How does a small helical protein grip a surface where negative charges sit right beside greasy side chains? Acidic groups need water or a polar partner, while nonpolar ones are best covered, so a binder must serve both within a short distance. That is the problem posed by this site on a phage head-tail adapter protein from Lactococcus raffinolactis.

The target sequence: MATFFVERYAEVGLNRLKEPIYQWQRDSDPVNGWFDMLTGDEASSTNSFIAESSHIFVTEDVTLDISSQCRLYNNKSGLTFEITYVDNPVELDHHLEIYCKRVV

The starting design, a 90-residue minibinder: GRYRLPRRILNNEEVAEEVRRIFEAYRRGEIEDKLENYMLFRQLFKRNGKMKKFRAFKRRLIRKLKEKGVKDPREALSEDEIDEILRVLQ

Here is the predicted structure of the unmutated complex.
């Protein structure tokens, strides 16, 4: 089991020219699940977003508001992962598969 | 006892048999929930270098569950349905 926080790139204010200022905002509630490395067979996927990914995060929280515009933060390791693709296999609502790659 | 994956490398036939043992262990309560059950299937295929077959296995399993209107495979799949899903290993 691994614990991550979803981060969202959101408008947090305006500058002096009335232009939006955007910052990553971290959700207060954690998301628990299973975190694993992808294999070379998965890297040869015809889905180019999956092909560029290094890891998968699997969670039962199928109601999670999450997309490729979000990222995942692990507060124990301090690592951030860019989300490349979010899948609800066969739209069954059994679990979400969140494909991601390490940034920084 | 709790179920544990074999530590040795398995061929296709042995992987198929281990999938059956995982379903049996799940039905007996040695595997706690459906997500752990799913992740054990993933780890079995991954450890044995069969992740392309896992993708096919996953699609067949989840599609069958959807056809039956269930989310938890614990007692939902017949021997014939499991046989059909395991044909990906033939």
């Amino acid at each position: 089991m691994a614990t991550f926080f979803v981060e969202r790139y959101a408008e947090v204010g305006l500058n002096r020219l009335k232009e939006p200022i955007y910052q990553w905002q971290r959700d207060s509630d954690p998301v628990n699940g299973w975190f694993d490395m992808l294999t070379g067979d998965e890297a040869s996927s015809t889905n180019s977003f999956i092909a560029e990914s290094s890891h998968i995060f699997v969670t039962e929280d199928v109601t999670l508001d999450i997309s490729s515009q979000c990222r995942l933060y692990n507060n124990k390791s301090g690592l951030t992962f860019e989300i490349t693709y979010v899948d609800n296999p066969v739209e069954l609502d059994h679990h979400l598969e969140i494909y991601c790659k390490r940034v920084v | 006892g709790r179920y544990r994956l074999p530590r040795r490398i398995l061929n296709n036939e042995e992987v198929a048999e281990e999938v059956r043992r995982i379903f049996e262990a799940y039905r007996r309560g040695e595997i706690e929930d459906k997500l752990e059950n799913y992740m054990l299937f993933r780890q079995l295929f991954k450890r044995n270098g069969k992740m392309k077959k896992f993708r096919a296995f996953k699609r067949r399993l989840i599609r069958k569950l959807k056809e039956k209107g269930v989310k938890d495979p614990r007692e939902a799949l017949s021997e014939d349905e499991i046989d059909e899903i395991l044909r990906v290993l033939q």

Nothing here was measured: every structure and outcome comes from a computational prediction. The binder's second helix lies across target strands bearing W34, D36 and V58, and its third reaches the target loop from P89 to H95. All mutations are in the binder, and each mutant is compared with the working design, the best one so far.

Q: What does Y38F/E75N do, changing helix 2 and a loop?

A: It is predicted to strengthen binding, and it becomes the working design. Binder Y38 lay against target H95 and hydrogen-bonded to target E97. F38 keeps the ring contact but has no hydroxyl for the bond. Meanwhile binder K34 gains a salt bridge to target E60, and binder K58 settles against target E97. Position 75 has no steady target contact in either form. The hydroxyl appears dispensable, though neither mutation can be credited alone.

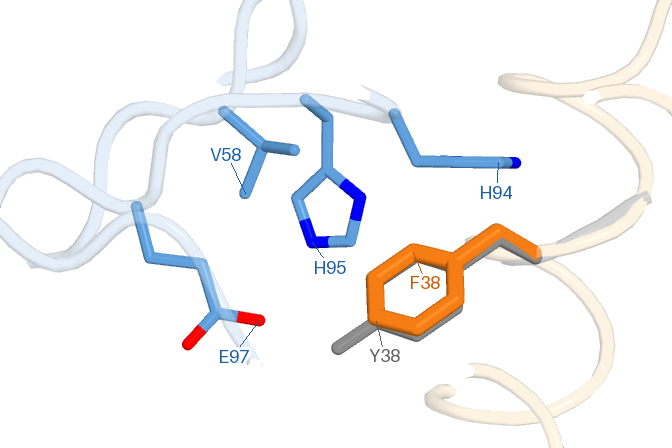
Y38F near target V58, H94, H95 and E97, with the old side chain in gray, the new one in orange and target residues in blue. These views use one predicted model apiece and draw its polar contacts as dashes; the text counts only contacts that most of the models share.

Q: How does K46M, in helix 2, fare?

A: The modelled interaction gets weaker, so K46 stays. The lysine formed a salt bridge with target D36, hydrogen-bonded to the backbone of target M37 and rested on target T39. Methionine keeps only the T39 contact. It has a similar reach but no charged tip, which probably accounts for the loss.

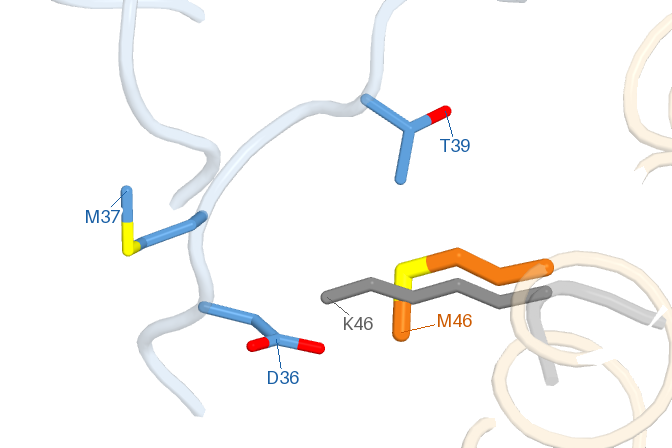
K46M beside target D36, M37 and T39.

Q: What about R42K/M51L, in helices 2 and 3?

A: The pair is computed to be unfavorable and is dropped. Binder R42 made salt bridges with target D36 and E42, while binder M51 lay against target D41 and E42. The mutant cannot be placed on the target with confidence, so there are no new contacts to interpret. Preserving charge and hydrophobicity is not enough here, though either mutation could be responsible.

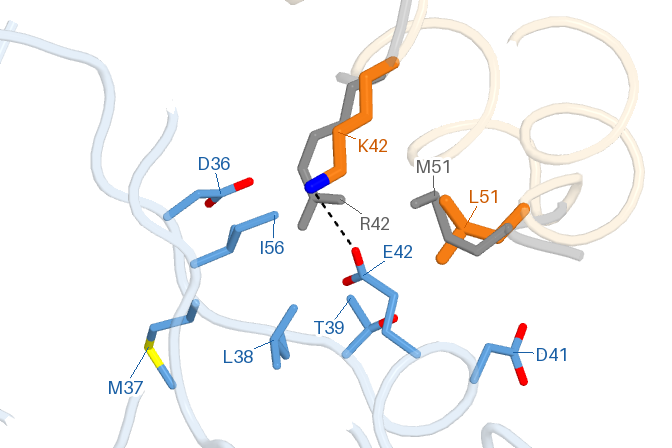
R42K/M51L with target residues including D36, T39, D41 and E42.

Q: What follows from V19T, in helix 1?

A: This mutant is superior by the score and takes over as the working design. Threonine is about the size of valine, with a hydroxyl in place of a methyl group. Neither makes steady contact with the target, so the contacts do not explain the gain.

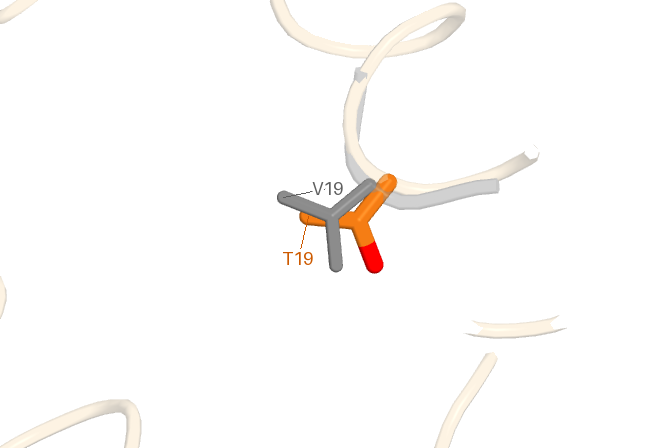
V19T, with no target residue close enough to be drawn.

Q: And D80E, in helix 4?

A: Predicted binding is essentially unchanged, and D80 is retained. The mutation lengthens the side chain slightly and keeps its charge, at a position where neither residue engages the target.

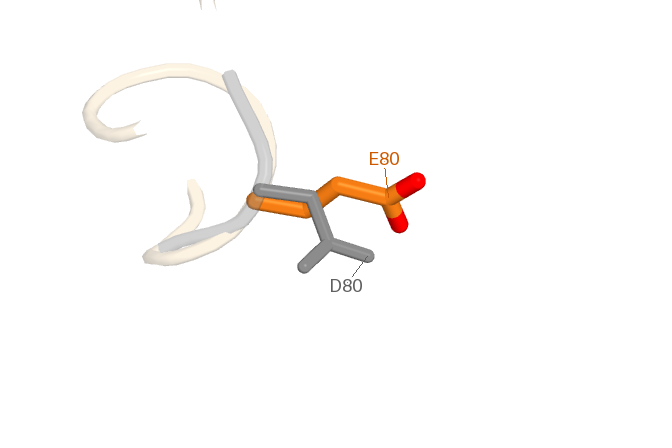
D80E, with no target residue near enough to show.

Q: What is the effect of K34F, in helix 2?

A: It is predicted to weaken binding and is set aside. Binder K34 both leaned on target H94 and paired with target E60. Phenylalanine still meets H94 but cannot form the salt bridge. Binder L35, R63 and K71 also lose their contacts with target T59, V90 and D93, respectively. Lysine seems to suit this spot because it offers a hydrocarbon stem to the histidine and a charge to the acid.

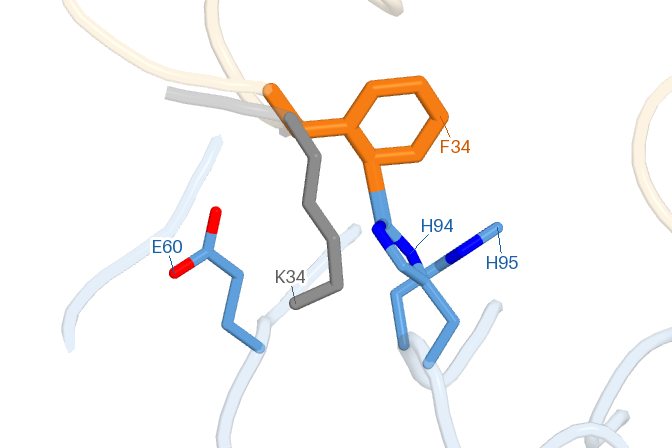
K34F next to target E60, H94 and H95.

Q: How does I62P/V70W, in helix 3 and the loop after it, turn out?

A: The mutant is inferior by the score and is not kept. Binder I62 covered target P89, V90 and L92, and binder V70 grazed L92. Both replacements contact target H94 instead. Binder K58 gains a hydrogen bond to target Y99, but the salt bridge from binder K34 to target E60 and the hydrogen bond from binder Q43 to target D36 disappear. Proline may distort the helix and expose the nonpolar patch, although the tryptophan could share the blame.

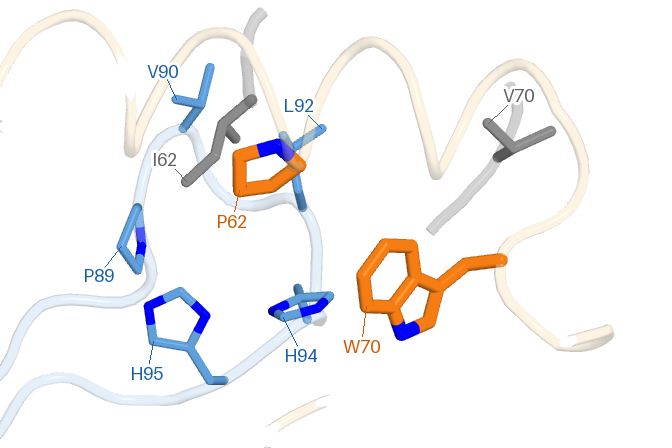
I62P/V70W with target P89, V90, L92, H94 and H95.

Q: What happens with L35Y, in helix 2?

A: The modelled interaction gets far weaker, and L35 remains. The leucine nestled against target T59 and E60, with its backbone hydrogen-bonded to E60. With tyrosine, no reliable bound arrangement emerges. A plausible reading is that the long, rigid ring does not fit where the helix comes this close to the target.

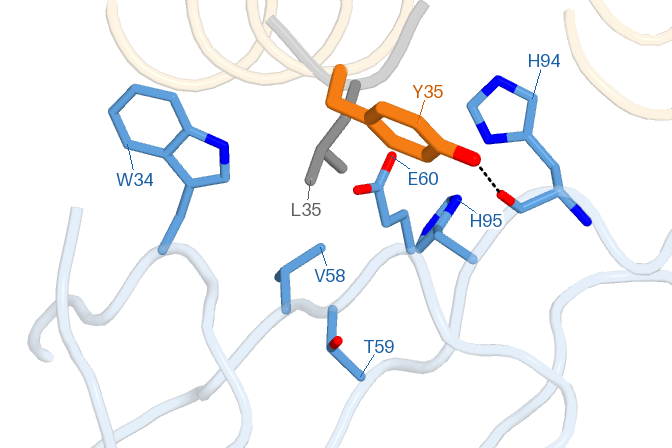
L35Y among target W34, V58, T59, E60, H94 and H95.

Q: What does M39Y do, further along the same helix?

A: It is computed to be about neutral, so the working design keeps M39. The methionine lay on target W34 and V58. Tyrosine keeps W34 and reaches target D36, while binder L35 and F38 take up contact with V58. The patch stays covered by a different set of side chains, which may be why little changes.

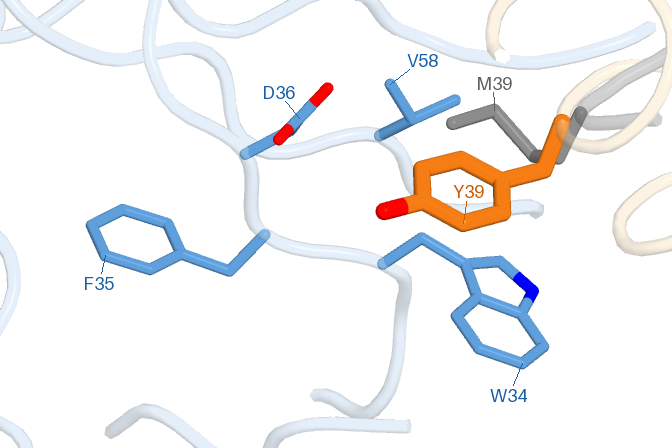
M39Y beside target W34, F35, D36 and V58.

Q: Where does K34P/R55K, in helices 2 and 3, lead?

A: Predicted binding weakens, and the pair is discarded. Proline only brushes target E60 and H94, where binder K34 had a salt bridge and close packing, though binder L35 does gain contact with target V58. Position 55 just skims target S45 as either arginine or lysine. Losing K34 is the likelier cause, in line with K34F, but this mutant does not separate the two mutations.

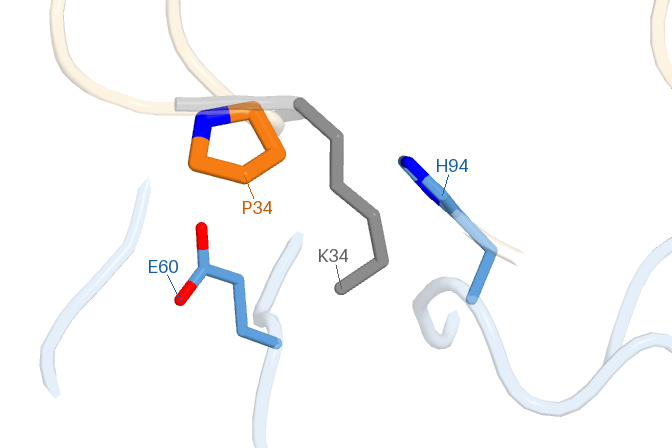
K34P near target E60 and H94.

Q: What comes of L35Y/F38N, both in helix 2?

A: The combination is computed to be strongly unfavorable and goes no further. Binder L35 had contacted target T59 and E60, and binder F38 target H95, but the mutant yields no trustworthy placement. L35Y alone also caused a large drop, so this result says little about asparagine at 38.

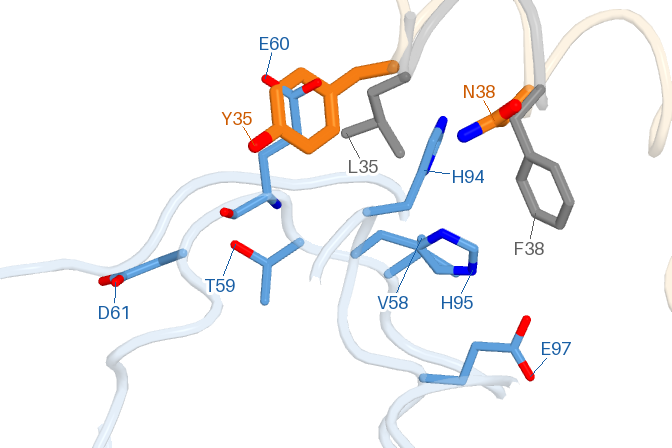
L35Y/F38N laid onto the earlier design's pose, with target residues including T59, E60, H94 and H95.

Q: How about I62F, in helix 3?

A: It is predicted to strengthen binding greatly and becomes the working design. Phenylalanine keeps the isoleucine's contacts with target P89, V90 and L92 and extends to target H94 and H95. The broad ring probably fills space that isoleucine left open along this loop.

The neighbors adjust too. Binder K34 hydrogen-bonds to the backbone of target H94, binder F38 meets that histidine, and the backbone of binder M51 bonds to target D41. In exchange, binder L35 gives up target T59 and its backbone bond to target E60, and M51 leaves target T39.

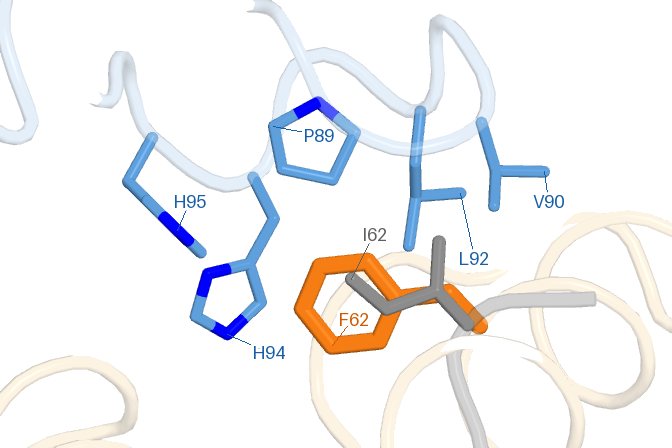
I62F with target P89, V90, L92, H94 and H95.

Q: What does K34F/K52S, in helices 2 and 3, do on this background?

A: The modelled interaction weakens, so both lysines stay. F34 touches target H94 but lacks the lysine's salt bridge to target E60 and its bond to the H94 backbone. Binder F38 and F62 also lose H94, although binder L35 picks it up. Binder K52 was only at the fringe of target D41 and S44, and serine still grazes D41. The earlier result for K34F alone makes it the main suspect.

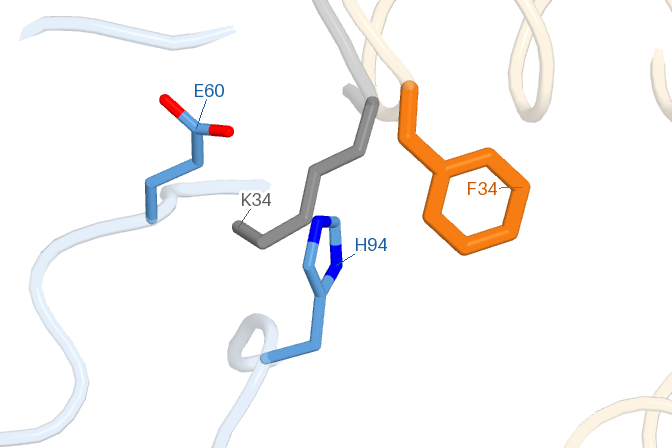
K34F beside target E60 and H94.

Q: How does M39Y/M51Q, in the same two helices, compare?

A: It is inferior by the score and is left behind. Binder Y39 keeps target W34 but loses target V58, and binder E36 slips off W34. Binder Q51 still lies on target D41 and E42, but trades the backbone bond to D41 for a hydrogen bond to target T39. M39Y alone was neutral, which points toward M51Q. That comparison came before I62F, however, so the cause remains uncertain.

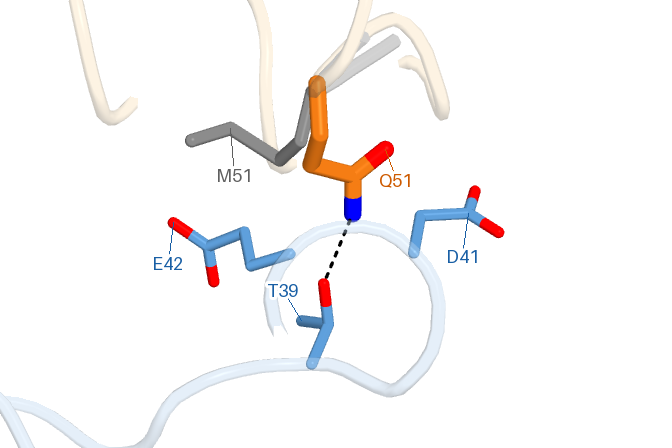
M51Q with target T39, D41 and E42.

Q: What is the result of F62Y, in helix 3?

A: Predicted binding holds about level, and F62 is kept. Tyrosine covers the same stretch of target loop and adds hydrogen bonds to target H94 and H95. Binder F38 shifts from H94 to target V58, and binder E36 loses target W34. The ring seems to be what matters, with the new bonds perhaps only repaying the cost of taking a hydroxyl out of water.

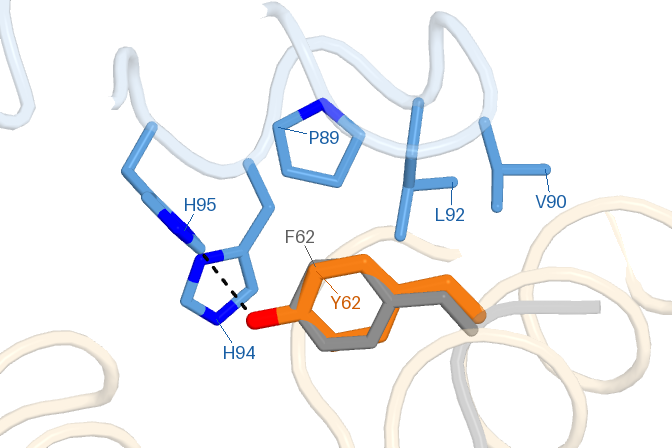
F62Y against target P89, V90, L92, H94 and H95.

Q: What about L35N, in helix 2?

A: The score shows no real difference, so L35 stays. The leucine in this design touches target W34, E60 and H95. Asparagine keeps W34 and hydrogen-bonds to E60. Binder K34 loses its salt bridge to E60, but binder D33 no longer sits close to that like charge, and these effects may offset each other. Together with L35Y, this suggests that size matters more than hydrophobicity here.

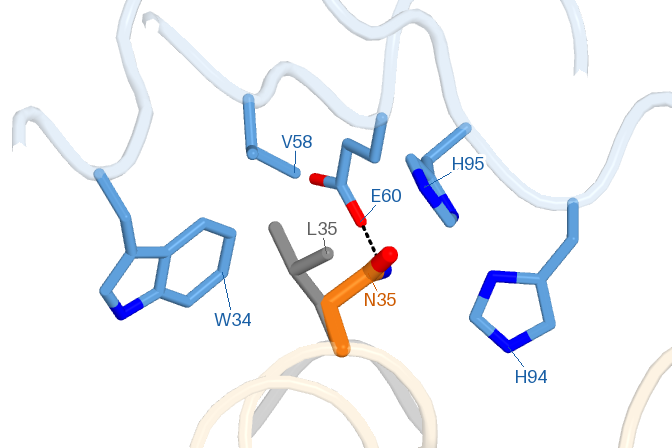
L35N near target W34, V58, E60, H94 and H95.

Q: And what does R42W, in helix 2, do?

A: It is computed to be roughly neutral and is not adopted. Binder R42 paired with target D36 and E42. Tryptophan hydrogen-bonds to E42 and lies across target I56, V58 and E97, while binder K46 gains a salt bridge to E42. New packing and the neighboring lysine apparently make up for the lost charge.

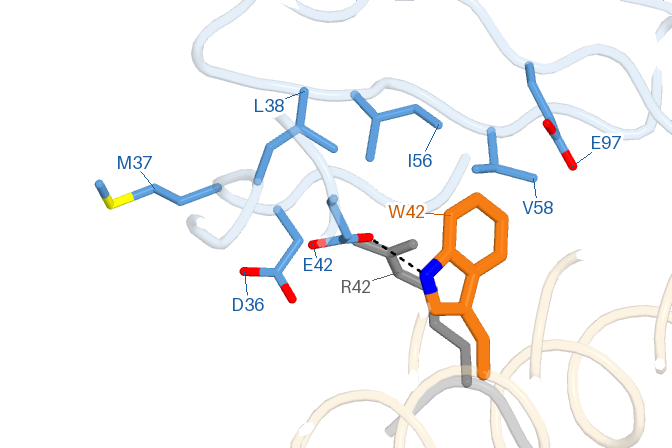
R42W with target residues including D36, E42, I56, V58 and E97.

The best design overall carries V19T/Y38F/E75N/I62F. It is far superior to the starting design by the score, and its interface is predicted with confidence.

Its sequence: GRYRLPRRILNNEEVAEETRRIFEAYRRGEIEDKLENFMLFRQLFKRNGKMKKFRAFKRRLFRKLKEKGVKDPRNALSEDEIDEILRVLQ

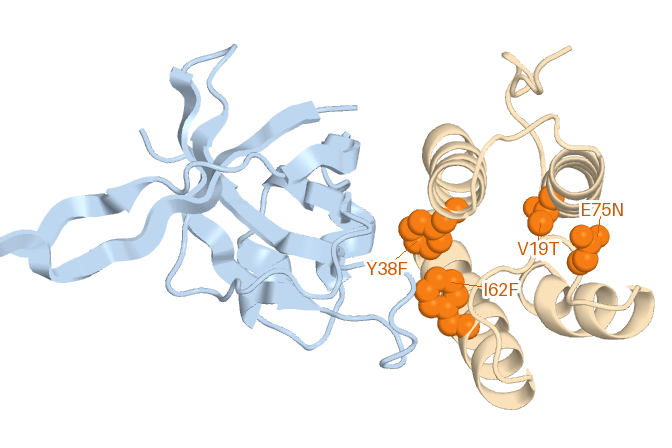
The whole final complex, with the target in pale blue, the binder in pale orange and the side chains that differ from the start as orange spheres.

Above all, the predictions favor an aromatic ring at binder position 62, phenylalanine or tyrosine, spanning target P89, V90, L92, H94 and H95. Binder F38 sits against the same histidines. Target W34 and V58 are covered by binder M39, where tyrosine alone was tolerated, and position 35 suits a compact residue such as leucine or asparagine.

For the target's acids, the predictions favor lysines at binder 34 and 46, which reach target E60 and D36 and also bond to nearby backbone. Position 42 accepts arginine or tryptophan, both large and able to donate a hydrogen bond. Methionine is the safest choice at 51, against target D41 and E42, although its replacements were never tried alone.

The modelled results argue against tyrosine at 35, against nonpolar replacements for K34 or K46 and, less conclusively, against proline at 62. They also caution that a mutant with new hydrogen bonds or contacts may have given up something of equal value nearby.